# Mutating a minibinder against a bacterial PAS fold-4 domain

The surface covered by the binder combined helices, strands and loops of a bacterial PAS fold-4 domain-containing protein, and mixed nonpolar side chains with polar and charged ones. All structures and changes in binding described here were predicted by computer, and none was measured experimentally.

Target sequence: MVDEVTLRAVLDSLPEEIVLVGPDHVIRYMNRFAKEQYAKEGGEALVGRSIFDCHNERSCALIREAWARLVAGEDETLMSENEKRRLYLRAVRDPQGRLLGYYEWYERLTPRGQPPASPEGGPKAL

Starting minibinder sequence: SRRRRRELLEALRELAEELYEGTDDPSMAVYAAMRDFDEAVENFLEEGIAPVIRAMRRLAEFDSEIERRIRRFLREHGLSFSQVR

Here is the predicted structure of the unmutated complex.
Amino acid sequence: MVDEVTLRAVLDSLPEEIVLVGPDHVIRYMNRFAKEQYAKEGGEALVGRSIFDCHNERSCALIREAWARLVAGEDETLMSENEKRRLYLRAVRDPQGRLLGYYEWYERLTPRGQPPASPEGGPKAL
Amino acid sequence: SRRRRRELLEALRELAEELYEGTDDPSMAVYAAMRDFDEAVENFLEEGIAPVIRAMRRLAEFDSEIERRIRRFLREHGLSFSQVR
């Protein structure tokens, strides 16, 4: 049986941020990576603040839309993507399926996304 | 020169405003990177260009259009990411 100290140490070892947000959209937990990444914004002091204070109006709307899909039962919702990354909202549920909150998750892409489809390099018709 | 530094500072402030107003990314990380850039710009006269370029590199990681605008800016002012670690 793993204890809470060890579980927090695992989360702190991740080379990625974890910012857990409750169903009330309040930040509940940040791992070490996240606290360091957001040190200038308050670091640990961000716990207890609304996630919406960390986003502009457009971003807040996307989060609310993604959240509604998690409430409807999805475990992961794509919020945005570009050539460099995909951003998801991911649900956190207890063993009974109750939605405890969510976190943002990044999938980093290669600079070109996929291997080139044109070894013909070409040009296709360039 | 002092005049050139002031002109660069004003250009940096304009870039910061353009990038902030143009982003739709919903991530905390993007807005934190923008605040980091804004702070580096505000400290430019005291701390020089290296912190500014480092903040630009962080910000460019999020979006190809942001990267393209930053690289264009650097070229226009005779700067590059390779100037700093």
């Amino acid at each position: 049986m793993v204890d809470e100290v060890t579980l927090r140490a695992v989360l702190d070892s991740l080379p990625e941020e974890i910012v857990l947000v409750g169903p009330d959209h309040v930040i509940r937990y940040m791992n070490r990576f996240a606290k360091e990444q957001y040190a200038k914004e308050g670091g640990e002091a961000l716990v207890g603040r609304s996630i919406f204070d960390c986003h502009n109006e457009r971003s807040c709307a996307l989060i609310r839309e993604a959240w509604a899909r998690l409430v409807a039962g999805e475990d992961e919702t794509l919020m945005s993507e570009n050539e460099k990354r995909r951003l998801y909202l991911r649900a956190v549920r207890d063993p009974q399926g109750r939605l405890l909150g969510y976190y943002e998750w990044y999938e980093r892409l290669t600079p070109r996304g996929q291997p080139p489809a044109s070894p013909e390099g070409g040009p296709k018709a360039l | 020169s002092r005049r050139r530094r002031r002109e660069l500072l004003e250009a940096l402030r304009e870039l910061a405003e353009e990038l902030y107003e143009g982003t739709d990314d919903p991530s905390m990380a993007v807005y934190a990177a923008m605040r980091d850039f804004d702070e580096a710009v505000e400290n430019f006269l005291e701390e020089g260009i290296a912190p500014v370029i480092r903040a630009m590199r962080r910000l460019a990681e999020f979006d190809s259009e942001i990267e393209r605008r930053i690289r264009r800016f650097l070229r226009e002012h005779g700067l590059s990411f390779s100037q700093v670690r």

The binder met this surface mainly through loop residues 23–27 and helix 2, with further contacts where helix 3 led into helix 4. Each variant was made from, and compared with, the best design so far, called the reference. All mutations were in the binder.

## D25N, R35F and F62V

The variant with D25N, R35F and F62V was predicted to bind far more weakly. D25 had formed a salt bridge with target R85, F62 had rested on that arginine, and R35 had grazed target E41. No reliable complex emerged, so the loss could not be assigned to one mutation.

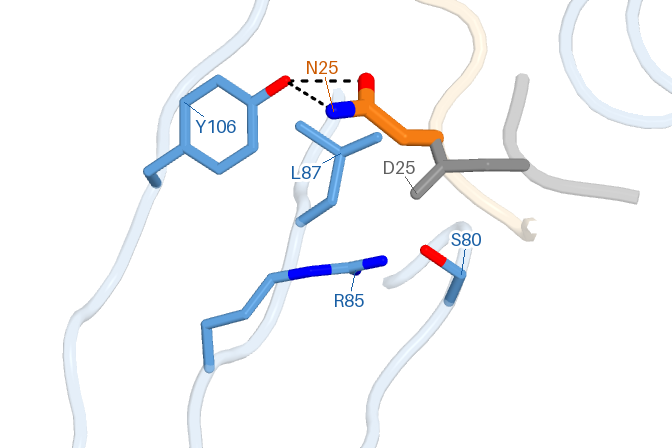
D25N near target S80, R85 and L87, with the old side chain gray, the new one orange and target residues blue. In every panel, a dashed line is a polar contact in that particular model; the text counts only contacts that most of the models share.

## M28Y and F62Y

Introducing M28Y and F62Y weakened predicted binding. M28, in helix 2, had sat among target V19, Y38, I51 and C54, while F62 lay against target R85. A hydroxyl may have been unwelcome in the largely nonpolar pocket around position 28, but the variant's placement was too uncertain to tell.

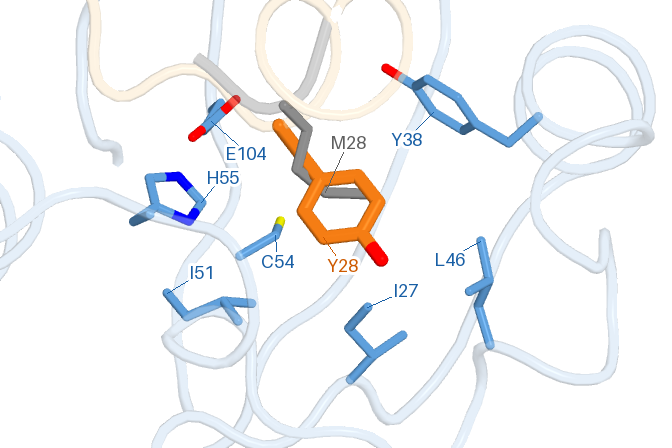
M28Y among target I27, Y38, L46, I51 and C54.

## Y31F and D36S

With Y31F and D36S, both in helix 2, the binder was predicted to bind more tightly. F31 still lay against target H55, N56 and S59, without the tyrosine's hydrogen bonds to the last two. S36 gave up a salt bridge to target K40. These losses did not explain the gain, but suggested that the polar bonds were dispensable. The variant became the reference.

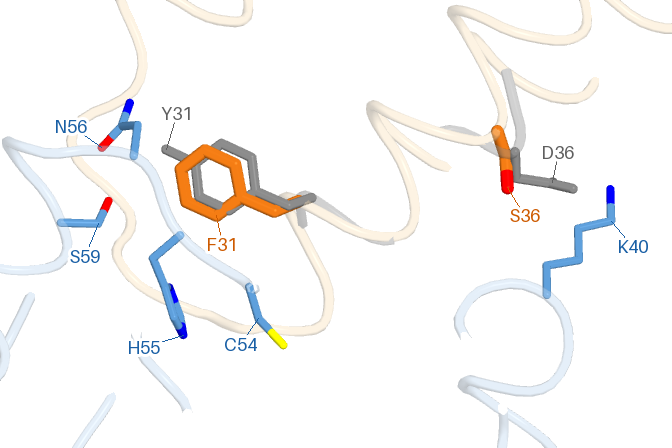
Y31F and D36S with target K40, H55, N56 and S59.

## P26K, S27F and M28Y

Combining P26K, S27F and M28Y made predicted binding much weaker. P26 had nestled against target S59, L62, M79 and L87, S27 against L87 and Y106, and M28 in its pocket. The model could not settle on an arrangement, though a charged lysine seemed ill suited to the proline's mostly nonpolar site.

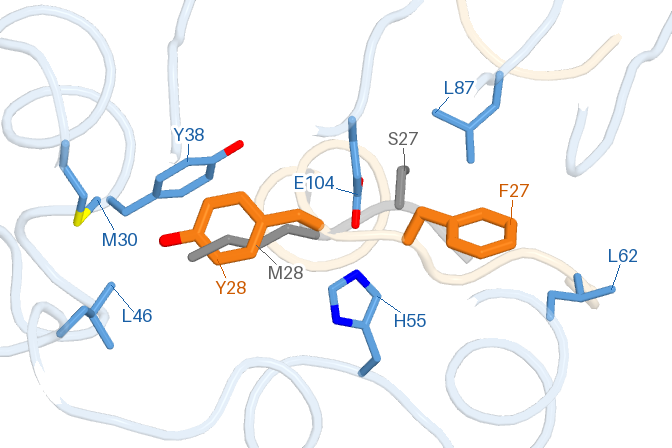
M28Y and S27F with target Y38, L46, H55, L87 and E104.

## F31L and S64N

The F31L and S64N variant was expected to bind more weakly. L31 touched target H55 and N56 but no longer reached S59. At the start of helix 4, N64 kept a hydrogen bond to target E83 and added one to K84. Loss of the ring was a plausible cause, although the pair did not isolate it.

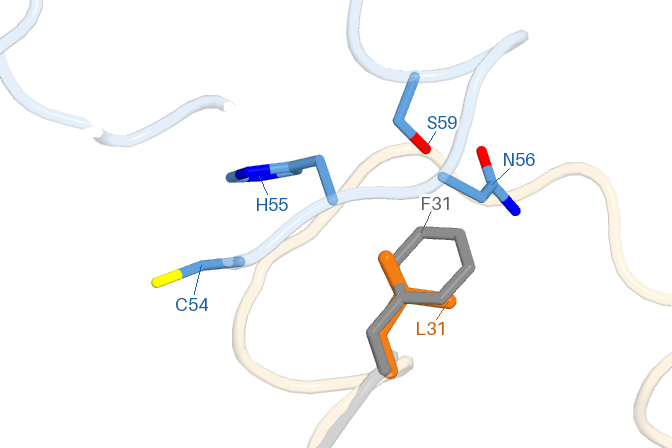
F31L beside target C54, H55, N56 and S59.

## D63Y

On its own, D63Y sharply weakened predicted binding. D63, in the loop before helix 4, had only brushed target N82 and K84, and the variant gave no dependable complex. Such light contacts did not account for the effect.

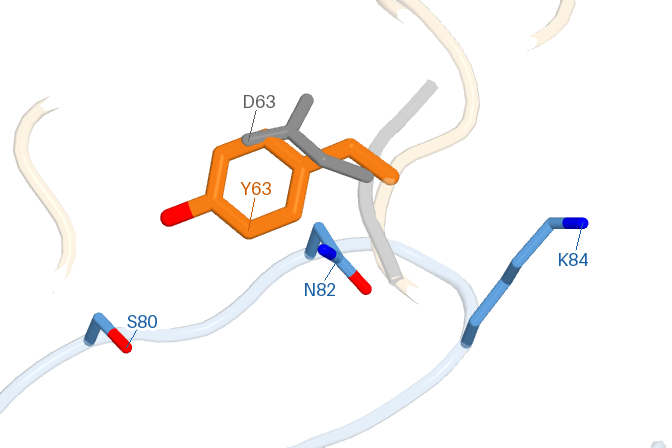
D63Y near target S80, N82 and K84.

## D24E and A29L

Weaker binding was predicted for D24E with A29L. The longer E24 lost the salt bridge to target R58. L29 kept a backbone hydrogen bond to target Y38 and spread across E17, Q37, Y38 and Y106. A broader contact therefore did not guarantee improvement, and either mutation could have been responsible.

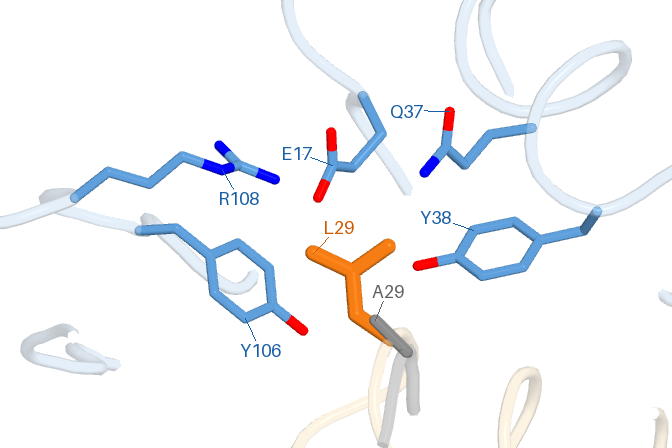
A29L among target E17, Q37, Y38 and Y106.

## D63M

D63M was also predicted to bind more weakly. Methionine skimmed target N82 and K84 just as aspartate had, leaving the result unexplained by contacts. Aspartate often caps a helix, so both replacements may have disturbed the start of helix 4, or removed a useful charge near target K84.

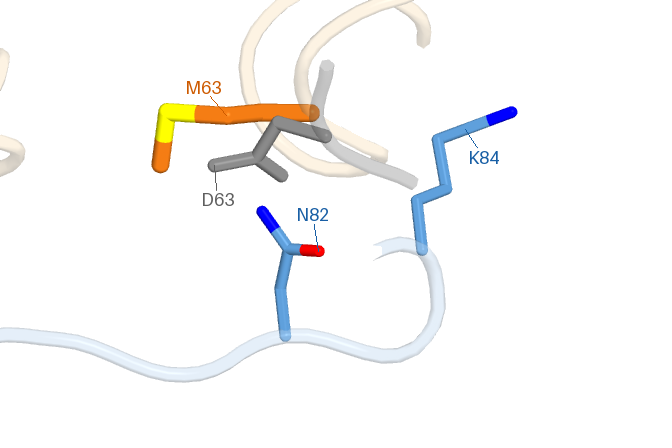
D63M beside target N82 and K84.

## D25E, M28A, A60E and D63L

Together, D25E, M28A, A60E and D63L produced much weaker predicted binding. They lengthened the partner of target R85, shrank the pocket side chain, added an acid near target K84 and again removed D63. With no trustworthy complex, their effects could not be separated.

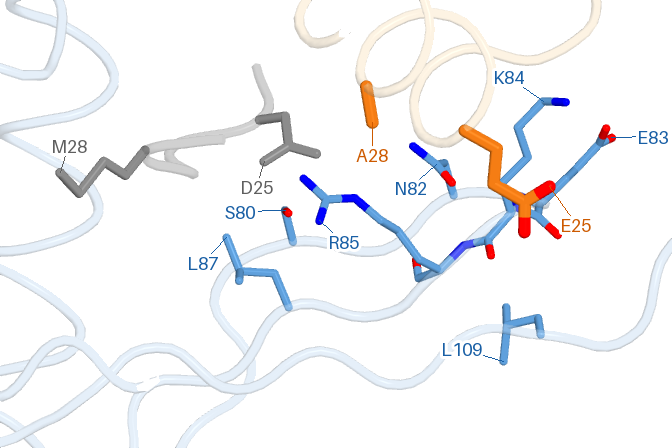
M28A and D25E, laid onto the reference pose, with target S80, N82, R85 and L87.

## S27Y

The single loop mutation S27Y was predicted to tighten binding. Serine had hydrogen-bonded to target R85 and touched L87 and Y106. Tyrosine lay against all three and reached target E17 with a hydrogen bond, while binder D25 gained one to target S80. The ring probably covered this part of the sheet more fully, and the variant became the reference.

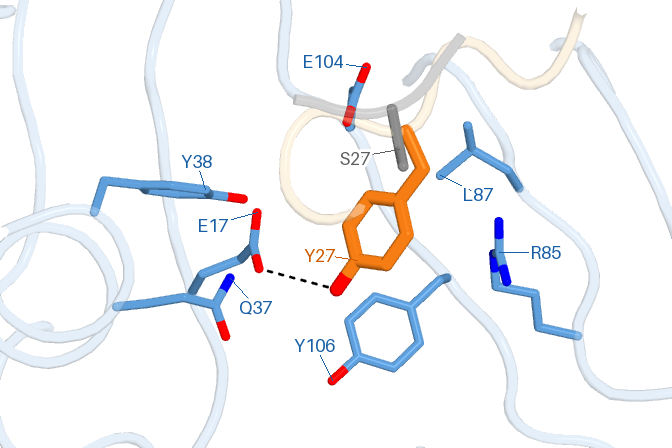
S27Y with target E17, R85, L87 and Y106.

## M28F, V30L and D38A

A variant carrying M28F, V30L and D38A was predicted to bind more tightly still. F28 retained contact with target Y38 and C54 and extended to I27, L46 and I51, although binder Y27 lost target E17. L30 only grazed target R85, and position 38 made no lasting contact. Better filling of the nonpolar pocket was the likeliest explanation, though it was not tested alone. All three were carried forward.

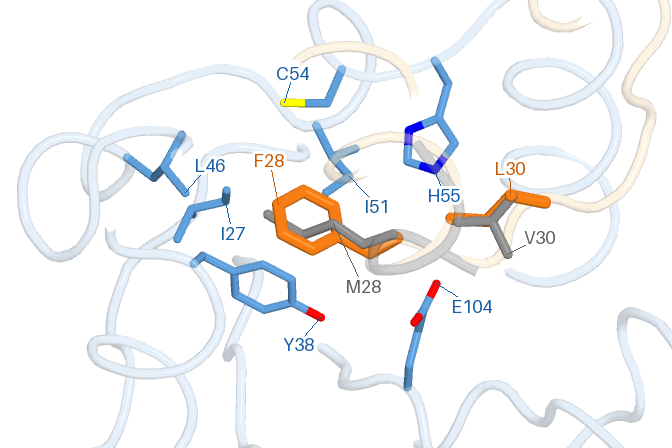
M28F and V30L, with target I27, Y38, L46, I51 and C54.

## E21D, D25G and Y27W

Predicted binding became far weaker with E21D, D25G and Y27W. Glycine lost the aspartate's bonds to target S80 and R85, and may have loosened the loop. New hydrogen bonds from W27 to target S80 and from D21 to the target at R58, the latter involving backbone, did not rescue the variant.

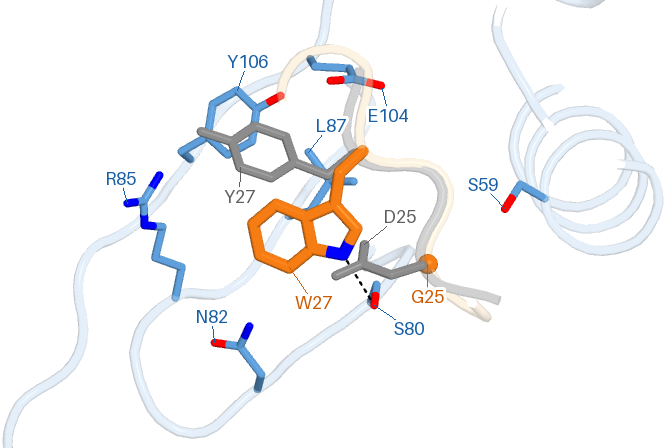
Y27W and D25G with target S59, S80, N82, R85, L87 and Y106.

## F31L

Tested alone, F31L was predicted to bind much more weakly. Phenylalanine had spanned target C54, H55, N56 and S59, whereas leucine touched only H55. Binder Y20 also lost its hydrogen bond to the backbone of target H55. This stretch appeared to need a broad, flat ring.

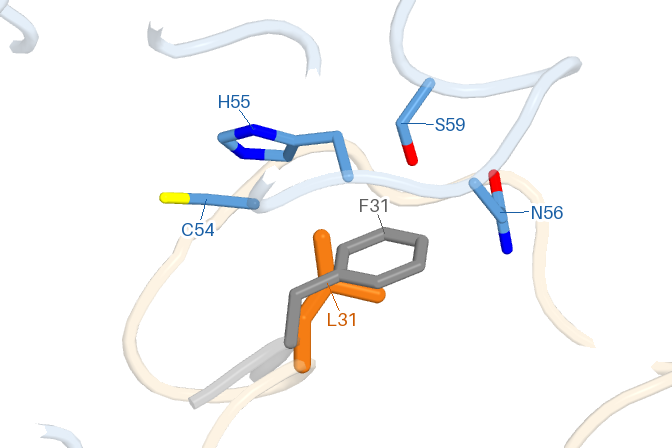
F31L with target C54, H55, N56 and S59.

## L9R, E17R, Y27S and M34L

The combination of L9R, E17R, Y27S and M34L tightened predicted binding. Binder positions 9, 17 and 34 had no persistent target contact before or after. The restored S27 gave up packing against target R85 and L87 but hydrogen-bonded to Y106. The contacts offered no clear reason for the gain, though tyrosine was evidently not essential in this background. This variant became the reference.

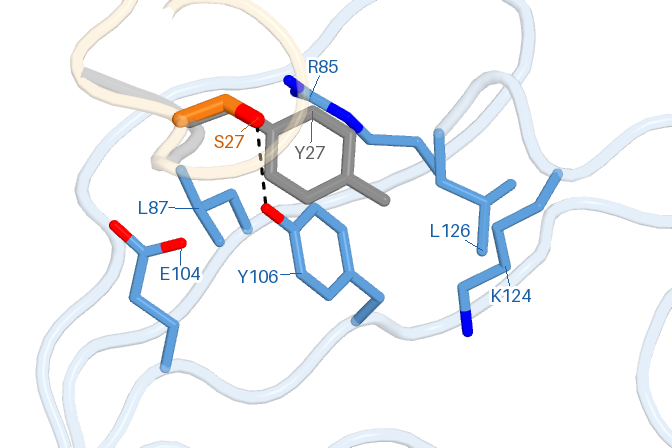
Y27S near target R85, L87, E104 and Y106.

## D25Q and F31Y

D25Q paired with F31Y was expected to bind far more weakly. Neutral Q25 lost the salt bridge to target R85 and the hydrogen bond to S80. Y31 recovered its hydrogen bonds to target N56 and S59, while binder R35 lost its hold on target C54. The missing charge was a reasonable suspect, but the returning hydroxyl could also have contributed.

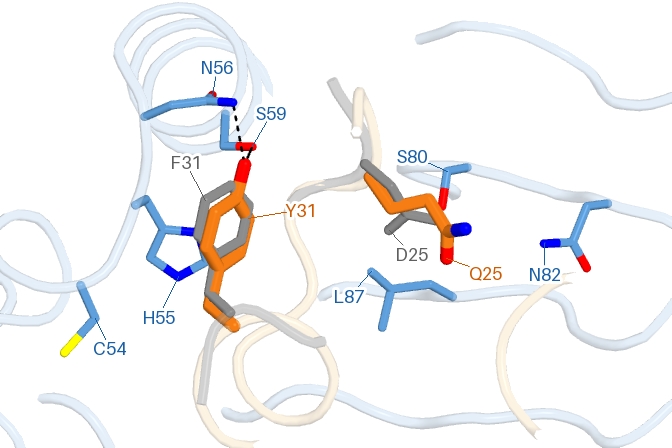
F31Y and D25Q with target H55, N56, S59, S80 and N82.

## T23F, P26F and F31G

Much weaker binding was predicted after T23F, P26F and F31G. T23 had made a backbone hydrogen bond with target N56, and P26 had fitted against target S59, L62, I63, M79 and L87. The variant could not be placed with confidence. Crowding the loop and removing the ring at 31 may both have been costly.

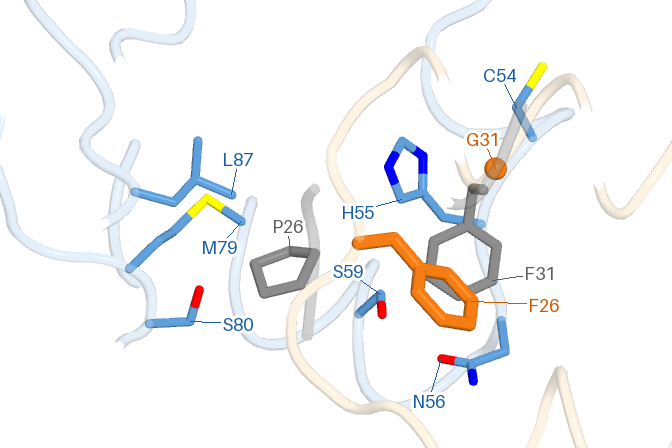
P26F and F31G with target H55, N56, S59, M79 and L87.

## Y20F and A32M

Y20F with A32M left predicted binding essentially unchanged. In helix 1, F20 stayed against target H55 and N56 but lost the hydrogen bond to the H55 backbone. M32 added target L46 and C54 to its contacts, while binder F28 and R35 lost C54. Gains and losses may have cancelled, and the reference was retained.

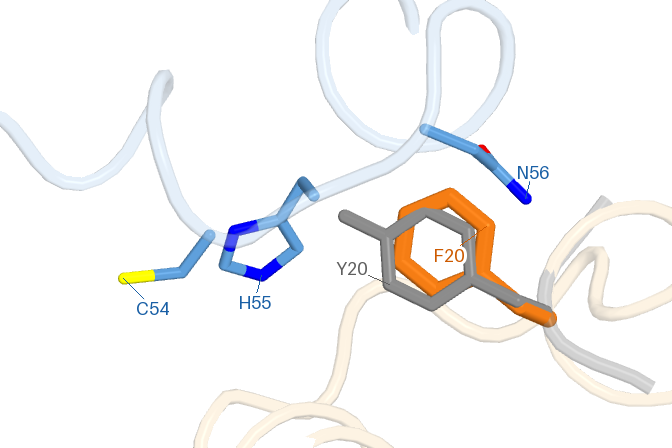
Y20F beside target C54, H55 and N56.

## R35D

The charge reversal R35D was predicted to bind far more weakly. Despite lying near the like charge of target R49, this helix 2 arginine had rested on target C54 and hydrogen-bonded to its backbone. Aspartate kept no stable contact, probably because it was too short and could not donate that bond.

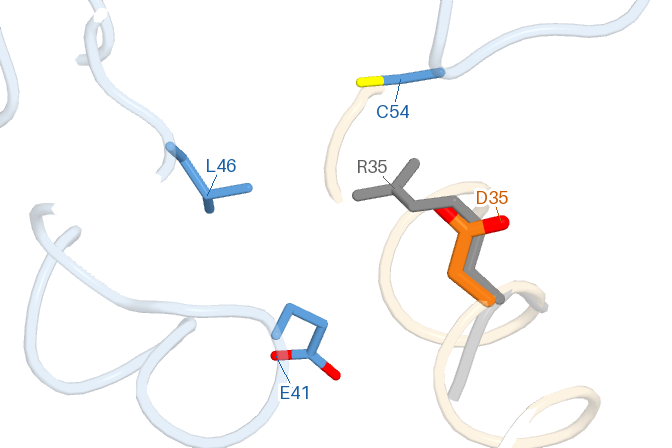
R35D near target E41, L46 and C54.

## The final design and the target's preferences

The best design was the variant obtained with L9R, E17R, Y27S and M34L, which also retained M28F, V30L, Y31F, D36S and D38A. It was predicted to bind far more tightly than the starting binder, with a confidently modelled interface.

Final sequence: SRRRRRELREALRELARELYEGTDDPSFALFAALRSFAEAVENFLEEGIAPVIRAMRRLAEFDSEIERRIRRFLREHGLSFSQVR

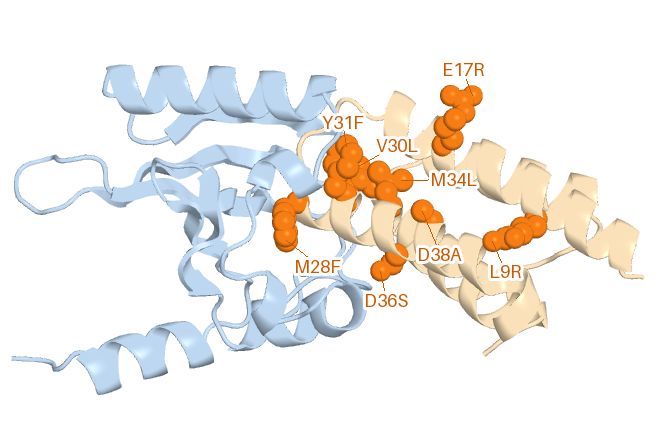
The final complex, with the target pale blue, the binder pale orange and side chains that differ from the start as orange spheres.

The predictions favored an interface carried by the binder's first loop and helix 2. They supported an aromatic ring at 31, preferably phenylalanine, across target H55, N56 and S59, and a long hydrogen-bond donor, arginine, at 35 against target C54. Aspartate was preferred at 63 despite its slight contacts. Position 27, beside target Y106, accepted serine or tyrosine, depending on the background.

Evidence from combined mutations was less direct. It favored phenylalanine at 28 in the pocket of target I27, Y38, L46, I51 and C54, proline at 26 against target L62, M79 and L87, and aspartate at 25 facing target S80 and R85.

The clearest changes to avoid were leucine at 31, aspartate at 35 and bulky uncharged residues at 63. Every variant that replaced D25 or P26, or put tyrosine or alanine at 28, was also predicted to bind more weakly, though always alongside other mutations.